# Fitting a Minibinder to a Viral CRAL-TRIO Domain Protein

The target was a CRAL-TRIO domain-containing protein from a viral metagenome. Its binding site was a largely helical surface of aromatic and aliphatic side chains interspersed with polar and charged ones.

Target sequence: METICIKCTMDPTSHSFKKISEKDGVCTYYTKPINSKLYTDTDGILSHYDNALKQIGDKKWIWIFDSDGFDLKHAMEVKTGSGIAKLLTEKYADNLLEIKIINPTWHIRTMLTAVWPFLSQTTCDKIRILKDRYYSVLEFV

Starting minibinder, 87 residues: MRRLFDWDEDERGRRLLIEYFRSPGFLEFAREATADQLAYYIRVGRRLLRLASPDQRPKVLEIIRTFEREYHAAQRREAAQRRRRGQ

Co-folded model of the target and the binder:
């Protein structure tokens, strides 16, 4: 088994991108930026995403983006947000079923505006913002 | 197609976007953006200008001027790159 991220192996709070379930050939991944101590580590985050997603091959996947605690300091990491958007558009969007943005803040809306040019229209159509109540990661396992 | 975000319908969203576009991190990123990406940011800036309060207006004008400057720089970079690849 190939190591997905050396930094997260050394400290699991380094980046926030991990598989939380796999059911019926669909892998569910979870991100919560406030839990990432190295959110400024753009290259490490992009490598982590790329390594994790290449290992799922042709399987479909769902991305749960937990915005709880997402604020201006996260939104200001434009290279991280745009880099992930570009990575998805270029390599991993074909098997992406849905992006669920849960517990949204106004700052996540700002960040989405900035990364919009890096997303294909088909990727944009897969984004759902769930703002009706608080959602726990346990609801998606 | 539904719009993903309604930043232009709420003053809080507009204020946060103005502050974001003026931040040093975004401005550094904008210097590396493509002409197409900057054309999008100019379009957003112009919508912000239509909705801006009197105290926000100078800030939005500066945002638009910055994006226009970077747009023309990006066009020059991209034209130069096309000439080198044509060799």
């Amino acid at each position: 088994m190939e190591t997905i991220c050396i930094k997260c192996t050394m400290d699991p709070t380094s980046h926030s991108f991990k598989k939380i379930s796999e059911k019926d050939g669909v892998c569910t991944y979870y991100t919560k930026p406030i839990n990432s101590k190295l959110y400024t580590d753009t290259d490490g985050i992009l490598s982590h995403y790329d390594n994790a997603l290449k290992q799922i091959g042709d399987k479909k996947w769902i991305w749960i983006f937990d915005s709880d605690g997402f604020d201006l300091k996260h939104a200001m990491e434009v290279k991280t947000g745009s880099g992930i958007a570009k990575l998805l558009t270029e390599k991993y969007a074909d098997n992406l079923l849905e992006i669920k943005i849960i517990n949204p803040t106004w700052h996540i809306r700002t960040m989405l505006t900035a990364v919009w040019p890096f997303l294909s229209q088909t990727t944009c159509d897969k984004i759902r913002i769930l703002k009706d109540r608080y959602y726990s990661v346990l609801e998606f396992v | 197609m539904r719009r993903l975000f309604d930043w232009d319908e709420d003053e809080r969203g507009r204020r946060l976007l103005i502050e974001y576009f003026r931040s040093p991190g975004f401005l550094e990123f904008a210097r590396e953006a493509t002409a197409d990406q900057l054309a999008y940011y100019i379009r957003v800036g112009r919508r912000l200008l239509r909705l801006a309060s009197p105290d926000q207006r100078p800030k939005v004008l500066e945002i638009i001027r910055t994006f226009e400057r970077e747009y023309h720089a990006a066009q020059r970079r991209e034209a130069a790159q096309r000439r080198r690849r044509g060799q």

All structures and outcomes described here were computed, and none was measured in a laboratory. Each trial made substitutions in the best binder so far, called the baseline, and was judged against it.

## Around target Trp106 and Val78

Trial 1 made R12H/L16M/F26H. In binder helix 1, Arg12 had rested on target Trp106, and Leu16 on target Trp106 and His107; Phe26, in helix 2, had met target Val78. The substitutions appeared to impair predicted binding. The variant could not be placed reliably on the target, so no contact explained the loss.

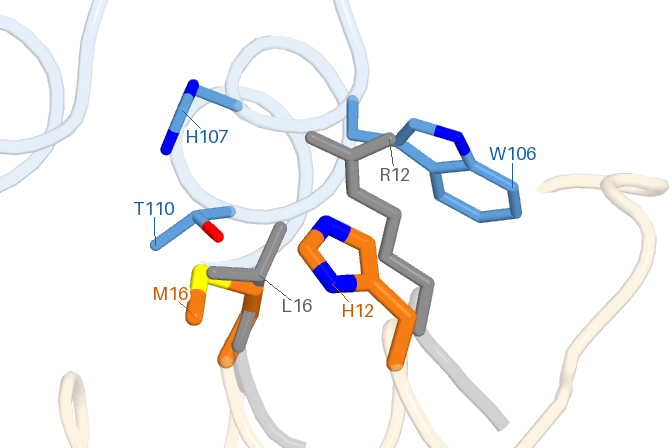
L16M and R12H beside target Trp106, His107 and Thr110, with old side chains gray, new ones orange and target residues blue. Only one of the repeated predictions is pictured each time, with dashes for its possible hydrogen bonds; the text goes by what most predictions agree on, which may be fewer bonds.

Trial 2, D10V/G13A, changed a loop aspartate lying against target Trp106 and a helix 1 glycine that grazed it. The variant's predicted affinity decreased. Its position on the target was uncertain, leaving the cause unknown.

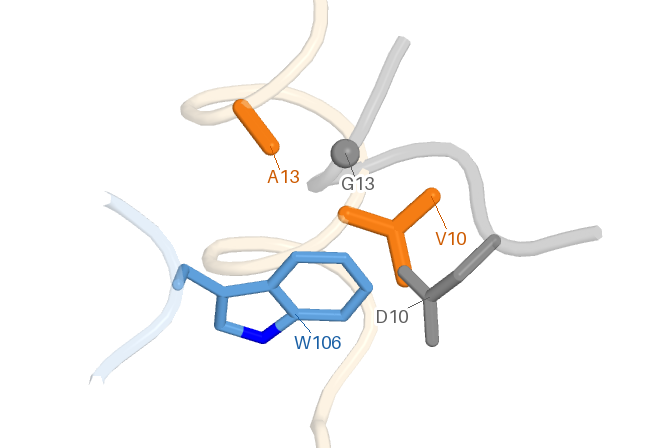
G13A and D10V beside target Trp106.

Trial 3, G13K/F26Y, revisited the glycine near target Trp106 and the phenylalanine on target Val78. The computed outcome, relative to the baseline, was a loss. Again there was no dependable structure to interpret, and the starting design remained the baseline.

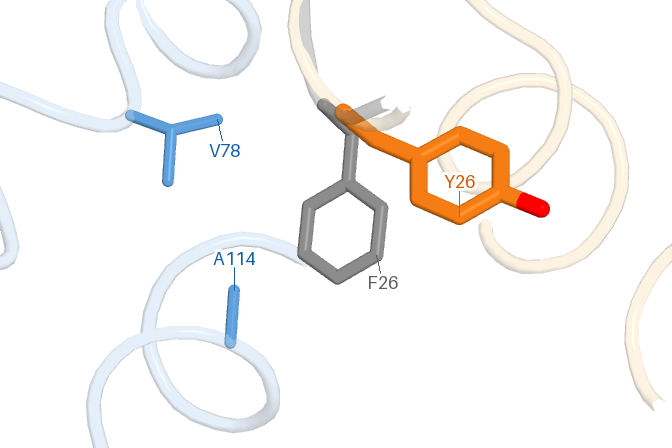
F26Y, superimposed on the baseline, near target Val78 and Ala114.

Trial 4, D10A/R12E, replaced two charged residues touching target Trp106. Of the two designs, the better predicted binder was the variant, which became the baseline. Both new side chains still touched the tryptophan, and binder Phe26 now reached target Ala114. Glutamate may have suited a helix bearing target Arg109 better than arginine did, but neither substitution was tested alone.

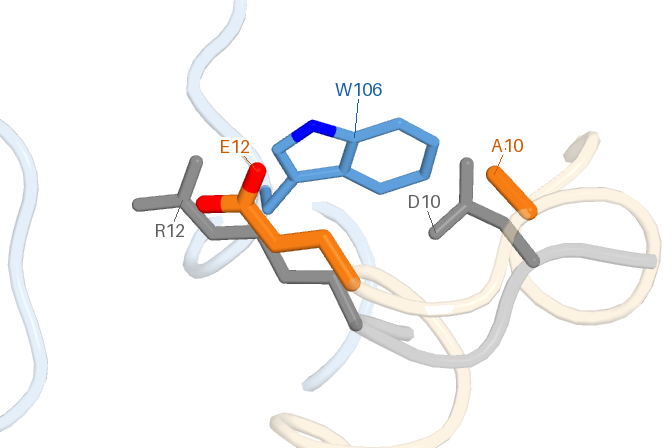
D10A and R12E beside target Trp106.

## Around target Pro117 and Phe118

Trial 5 made E28Y/Q37M. Binder Glu28, in helix 2, had brushed target Lys79, while Gln37, in helix 3, had lain against target Pro117 and Phe118. The pair appeared to impair predicted binding severely. No reliable arrangement emerged to show which substitution was responsible.

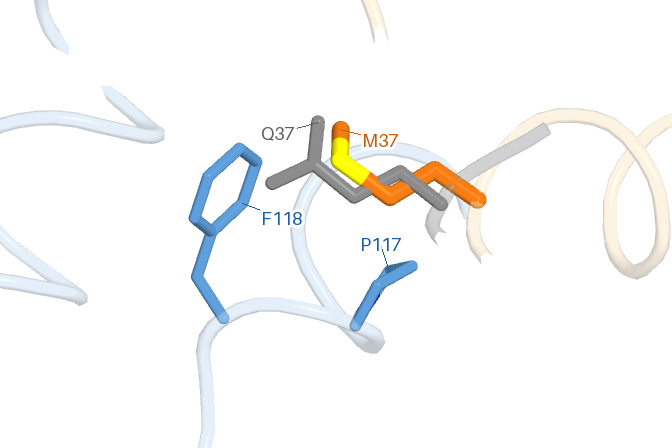
Q37M beside target Pro117 and Phe118.

Trial 6, L17P/F29V, altered a helix 1 leucine on target Thr110 and Thr113 and a helix 2 phenylalanine on target Val78, Ser82 and Phe118. Predicted affinity was roughly maintained, and the baseline was kept. Binder Pro17 only skimmed target Thr110, whereas Val29 retained the contacts with target Val78 and Phe118. Proline usually distorts helices, and binder Ala10 and Leu16 did leave target Trp106. A new backbone hydrogen bond from binder Arg15 to that tryptophan may have helped compensate.

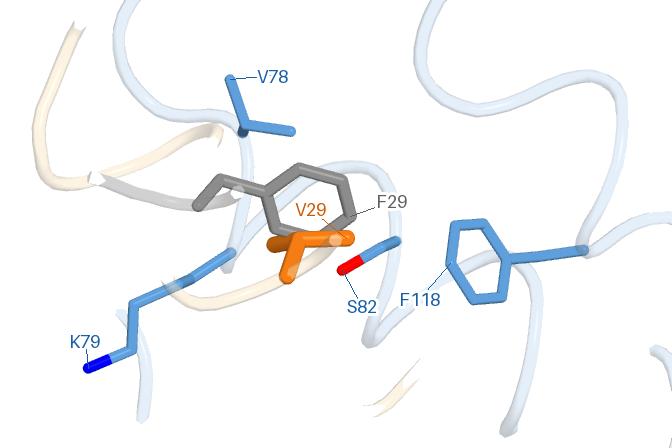
F29V among target Val78, Lys79, Ser82 and Phe118.

## The binder's N-terminal loop and helix 1

Trial 7 made F5P/A10D/L16V. Binder Phe5 had touched target Leu112, Trp116 and Ile129; binder Ala10 and Leu16 had shared target Trp106, with Leu16 also on target His107. The computed outcome was a gain, and all three substitutions were carried forward. Binder Pro5 kept only target Trp116, the restored Asp10 stayed on target Trp106, and Val16 added target Thr110. Binder Arg2 also formed hydrogen bonds to the target backbone at Trp116 and Leu119. Proline restricts backbone rotation and may have set the loop in a useful shape, although its share was not isolated.

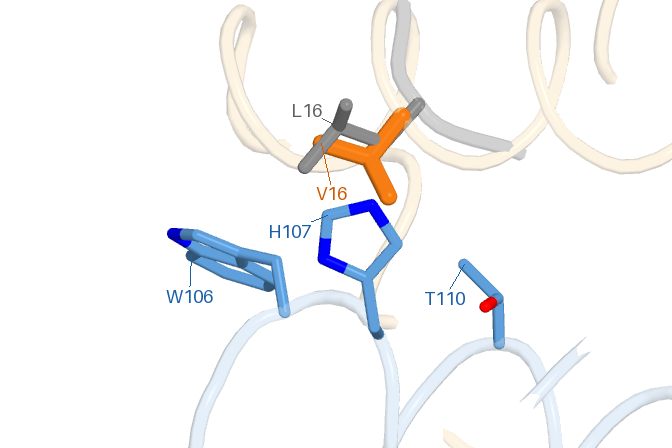
L16V beside target Trp106, His107 and Thr110.

Trial 8, R3V/V16A, changed a loop arginine at the edge of target Trp116 and the valine spanning target Trp106, His107 and Thr110. The better predicted binder was the baseline. Binder Val3 made no lasting contact, Ala16 scarcely reached the target, and Trp7 left target Arg109. Alanine's lone methyl group was plausibly too small to fill the valine's place.

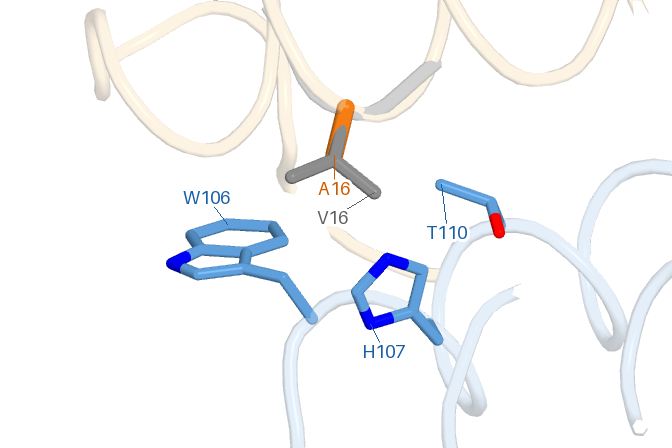
V16A beside target Trp106, His107 and Thr110.

## Along binder helices 1 and 2

Trial 9 made E19Y/E32S. Binder Glu19 had leaned on target Leu72, and binder Glu32 had formed a salt bridge with target Lys79. The substitutions appeared to weaken predicted binding. The tyrosine kept the leucine contact, but the short, neutral serine found no steady partner. Losing the charge pair may have contributed.

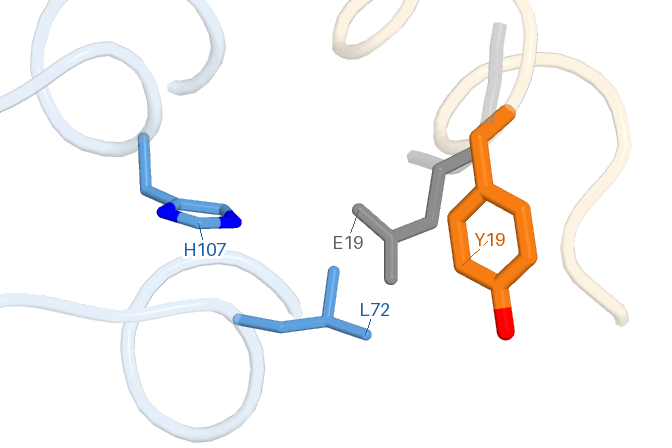
E19Y beside target Leu72 and His107.

Trial 10, F26Y/E32D, changed the ring on target Val78 and Ala114 and the glutamate paired with target Lys79. Predicted affinity decreased sharply. Binder Tyr26 only grazed those nonpolar residues, and Asp32 lost the salt bridge despite keeping its charge. The added hydroxyl may have fitted the hydrophobic patch poorly, and aspartate was probably too short to reach the lysine.

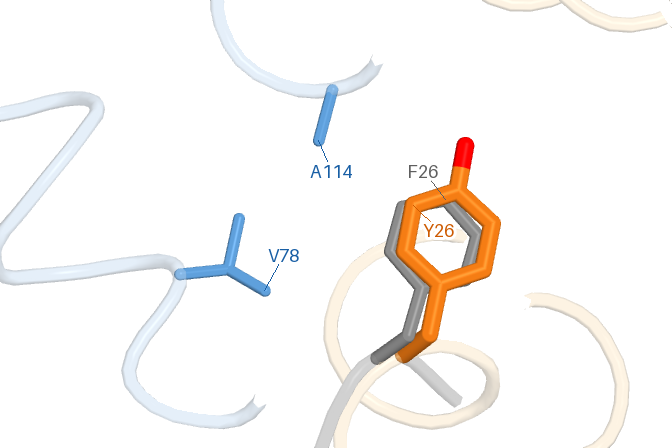
F26Y beside target Val78 and Ala114.

Trial 11 made L17F/H72R. Binder Leu17 had by then touched only target Thr110, and binder His72, in helix 4, had no stable target contact. The computed result was a gain, and the variant became the baseline. Binder Phe17 spread across target Arg109, Thr110 and Thr113, while Arg72 still had no partner on the target. The broader aromatic surface was the likelier cause, though an indirect effect of the arginine could not be excluded.

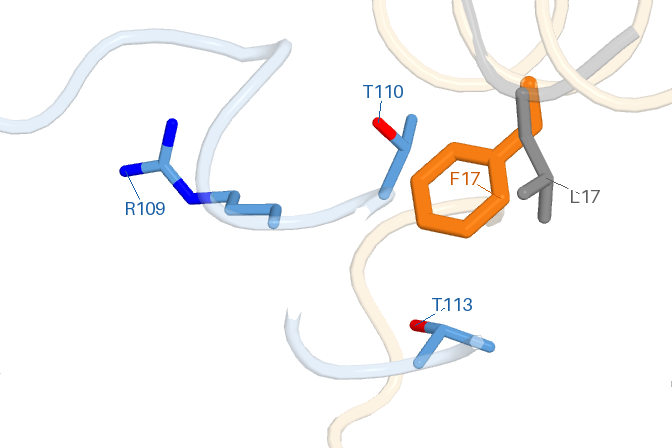
L17F beside target Arg109, Thr110 and Thr113.

Trial 12 made E19A/Y20D. Binder Glu19 had touched target Leu72; binder Tyr20 had covered target Ala75, Thr110 and Ala114 and hydrogen-bonded to the Ala75 backbone. The baseline was by far the better predicted binder. The alanine lost contact, and the aspartate hydrogen-bonded to target His107 and Thr110, while binder Arg2 and Tyr40 each lost a bond to the target backbone. New polar contacts apparently could not replace a large ring in nonpolar surroundings.

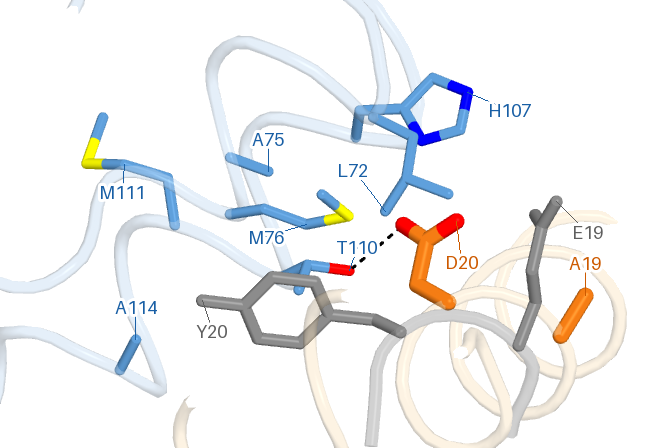
Y20D and E19A among target Leu72, Ala75, His107, Thr110 and Ala114.

Trial 13, M1T/E19L, changed the first residue, which had no steady target contact, and the glutamate on target Leu72. The pair appeared to impair predicted binding. Binder Thr1 remained free, and Leu19 kept the glutamate's partner. Binder Ser23 left target Met76 as binder Tyr41 gained target Pro117, shifts that did not clearly explain the result.

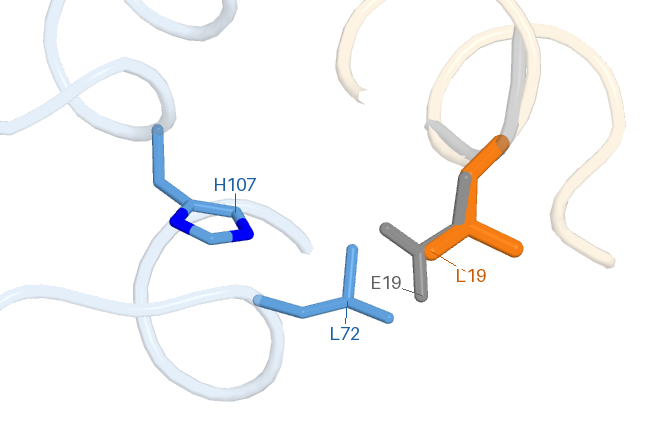
E19L beside target Leu72 and His107.

## Around target Met76 and the Trp116 region

Trial 14 made R2I/G25R. Binder Arg2 had hydrogen-bonded to the target backbone at Trp116 and Leu119 and touched target Gln121; Gly25, in helix 2, had brushed target Met76 and Val78. Predicted affinity increased, and both substitutions entered the baseline. Binder Ile2 settled on target Pro117. Binder Arg25 lay against target Met76, hydrogen-bonded to its backbone and formed a salt bridge with target Glu77. In the loop, binder Arg3 paired with target Asp125, and Trp7 gained target Trp116 and a hydrogen bond to the backbone of target Arg109. Either region could have supplied the improvement.

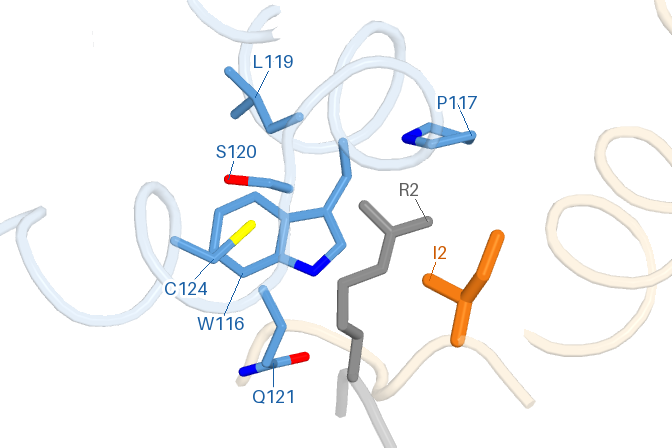
R2I near target Trp116, Pro117, Leu119 and Gln121.

Trial 15, R3Q/R25V, replaced the arginines paired with target Asp125 and Glu77. The computed outcome was essentially even, so the baseline stood. Both salt bridges disappeared, but binder Gln3 kept its backbone hydrogen bond to target Trp116, and Val25 still touched target Met76. These charge pairs therefore probably added little, as is common when water competes for them.

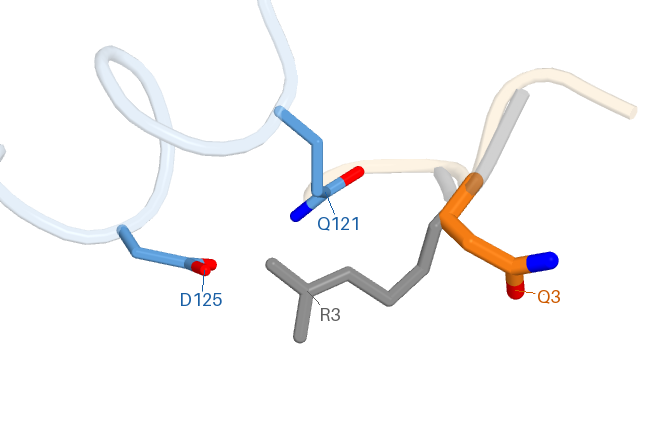
R3Q near target Gln121 and Asp125.

Trial 16, E12M/Q37Y, changed the glutamate on target Trp106 and the glutamine on target Pro117 and Phe118. Of the two designs, the baseline was predicted to bind far better. Both new residues kept those partners, but binder Trp7 lost its hold on target Arg109, and binder Arg3 its salt bridge. These losses did not readily explain so large a drop. Together with trial 5, the result suggested, without isolating it, a preference for glutamine at binder position 37.

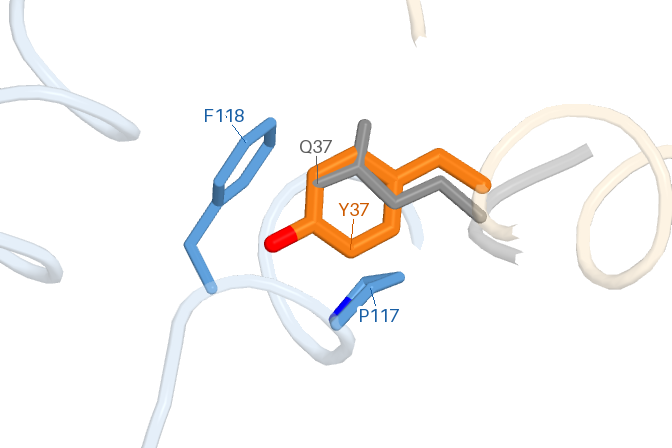
Q37Y beside target Pro117 and Phe118.

Trial 17, D6K/L51A, altered a loop residue and a helix 3 residue, neither in steady contact with the target. The pair appeared to have little effect on predicted binding and was not retained. Neither new side chain engaged the target. Binder Trp7 lost its hydrogen bond to target Arg109, suggesting that this bond was dispensable.

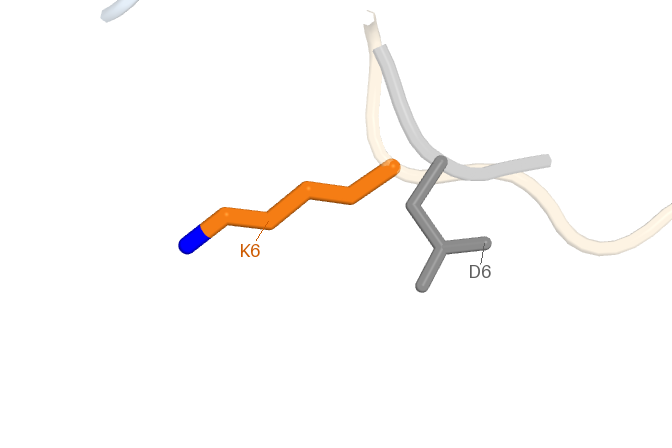
D6K, with no target residue close enough to draw.

## The interface as a whole

The best design came from trial 14 and carried R2I/F5P/R12E/L16V/L17F/G25R/H72R. It was predicted to bind far better than the starting design, with a confidently modelled interface.

Final sequence: MIRLPDWDEDEEGRRVFIEYFRSPRFLEFAREATADQLAYYIRVGRRLLRLASPDQRPKVLEIIRTFEREYRAAQRREAAQRRRRGQ

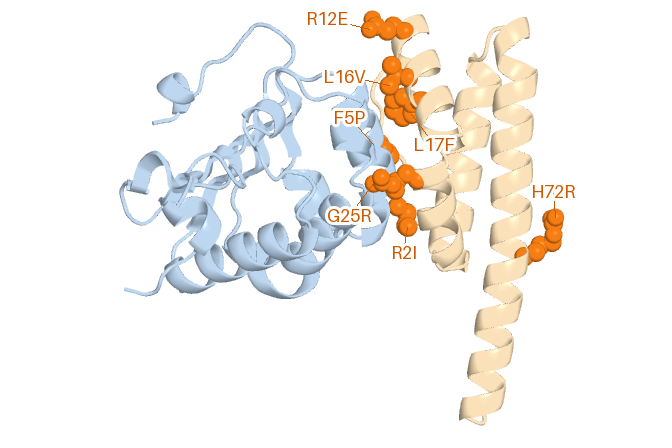
The final complex, with the target pale blue, the binder pale orange and side chains that differ from the start as orange spheres.

The predictions favored broad aromatic coverage of the target from Trp106 to Phe118 and from Ala75 to Ser82. Binder Trp7, Phe17, Tyr20, Phe26, Phe29, Tyr40 and Tyr41 supplied it, with all three tyrosines also hydrogen-bonding to the target backbone. The evidence varied: Trp7, Tyr40 and Tyr41 were never substituted, and L17P/F29V was tolerated. Around this core, favored binders had isoleucine at position 2, proline at 5, valine at 16, glutamine at 37 and glutamate at 12, 19 and 32, although the Glu32 salt bridge was not among the final contacts. Positive charge at binder positions 3 and 25 seemed optional.

The predictions disfavored binders with alanine at 16, aspartate at 20, a more polar ring at 26, a shorter side chain at 32, or more hydrophobic residues at 19 or 37. Because substitutions always came in groups, each of these preferences remained an inference.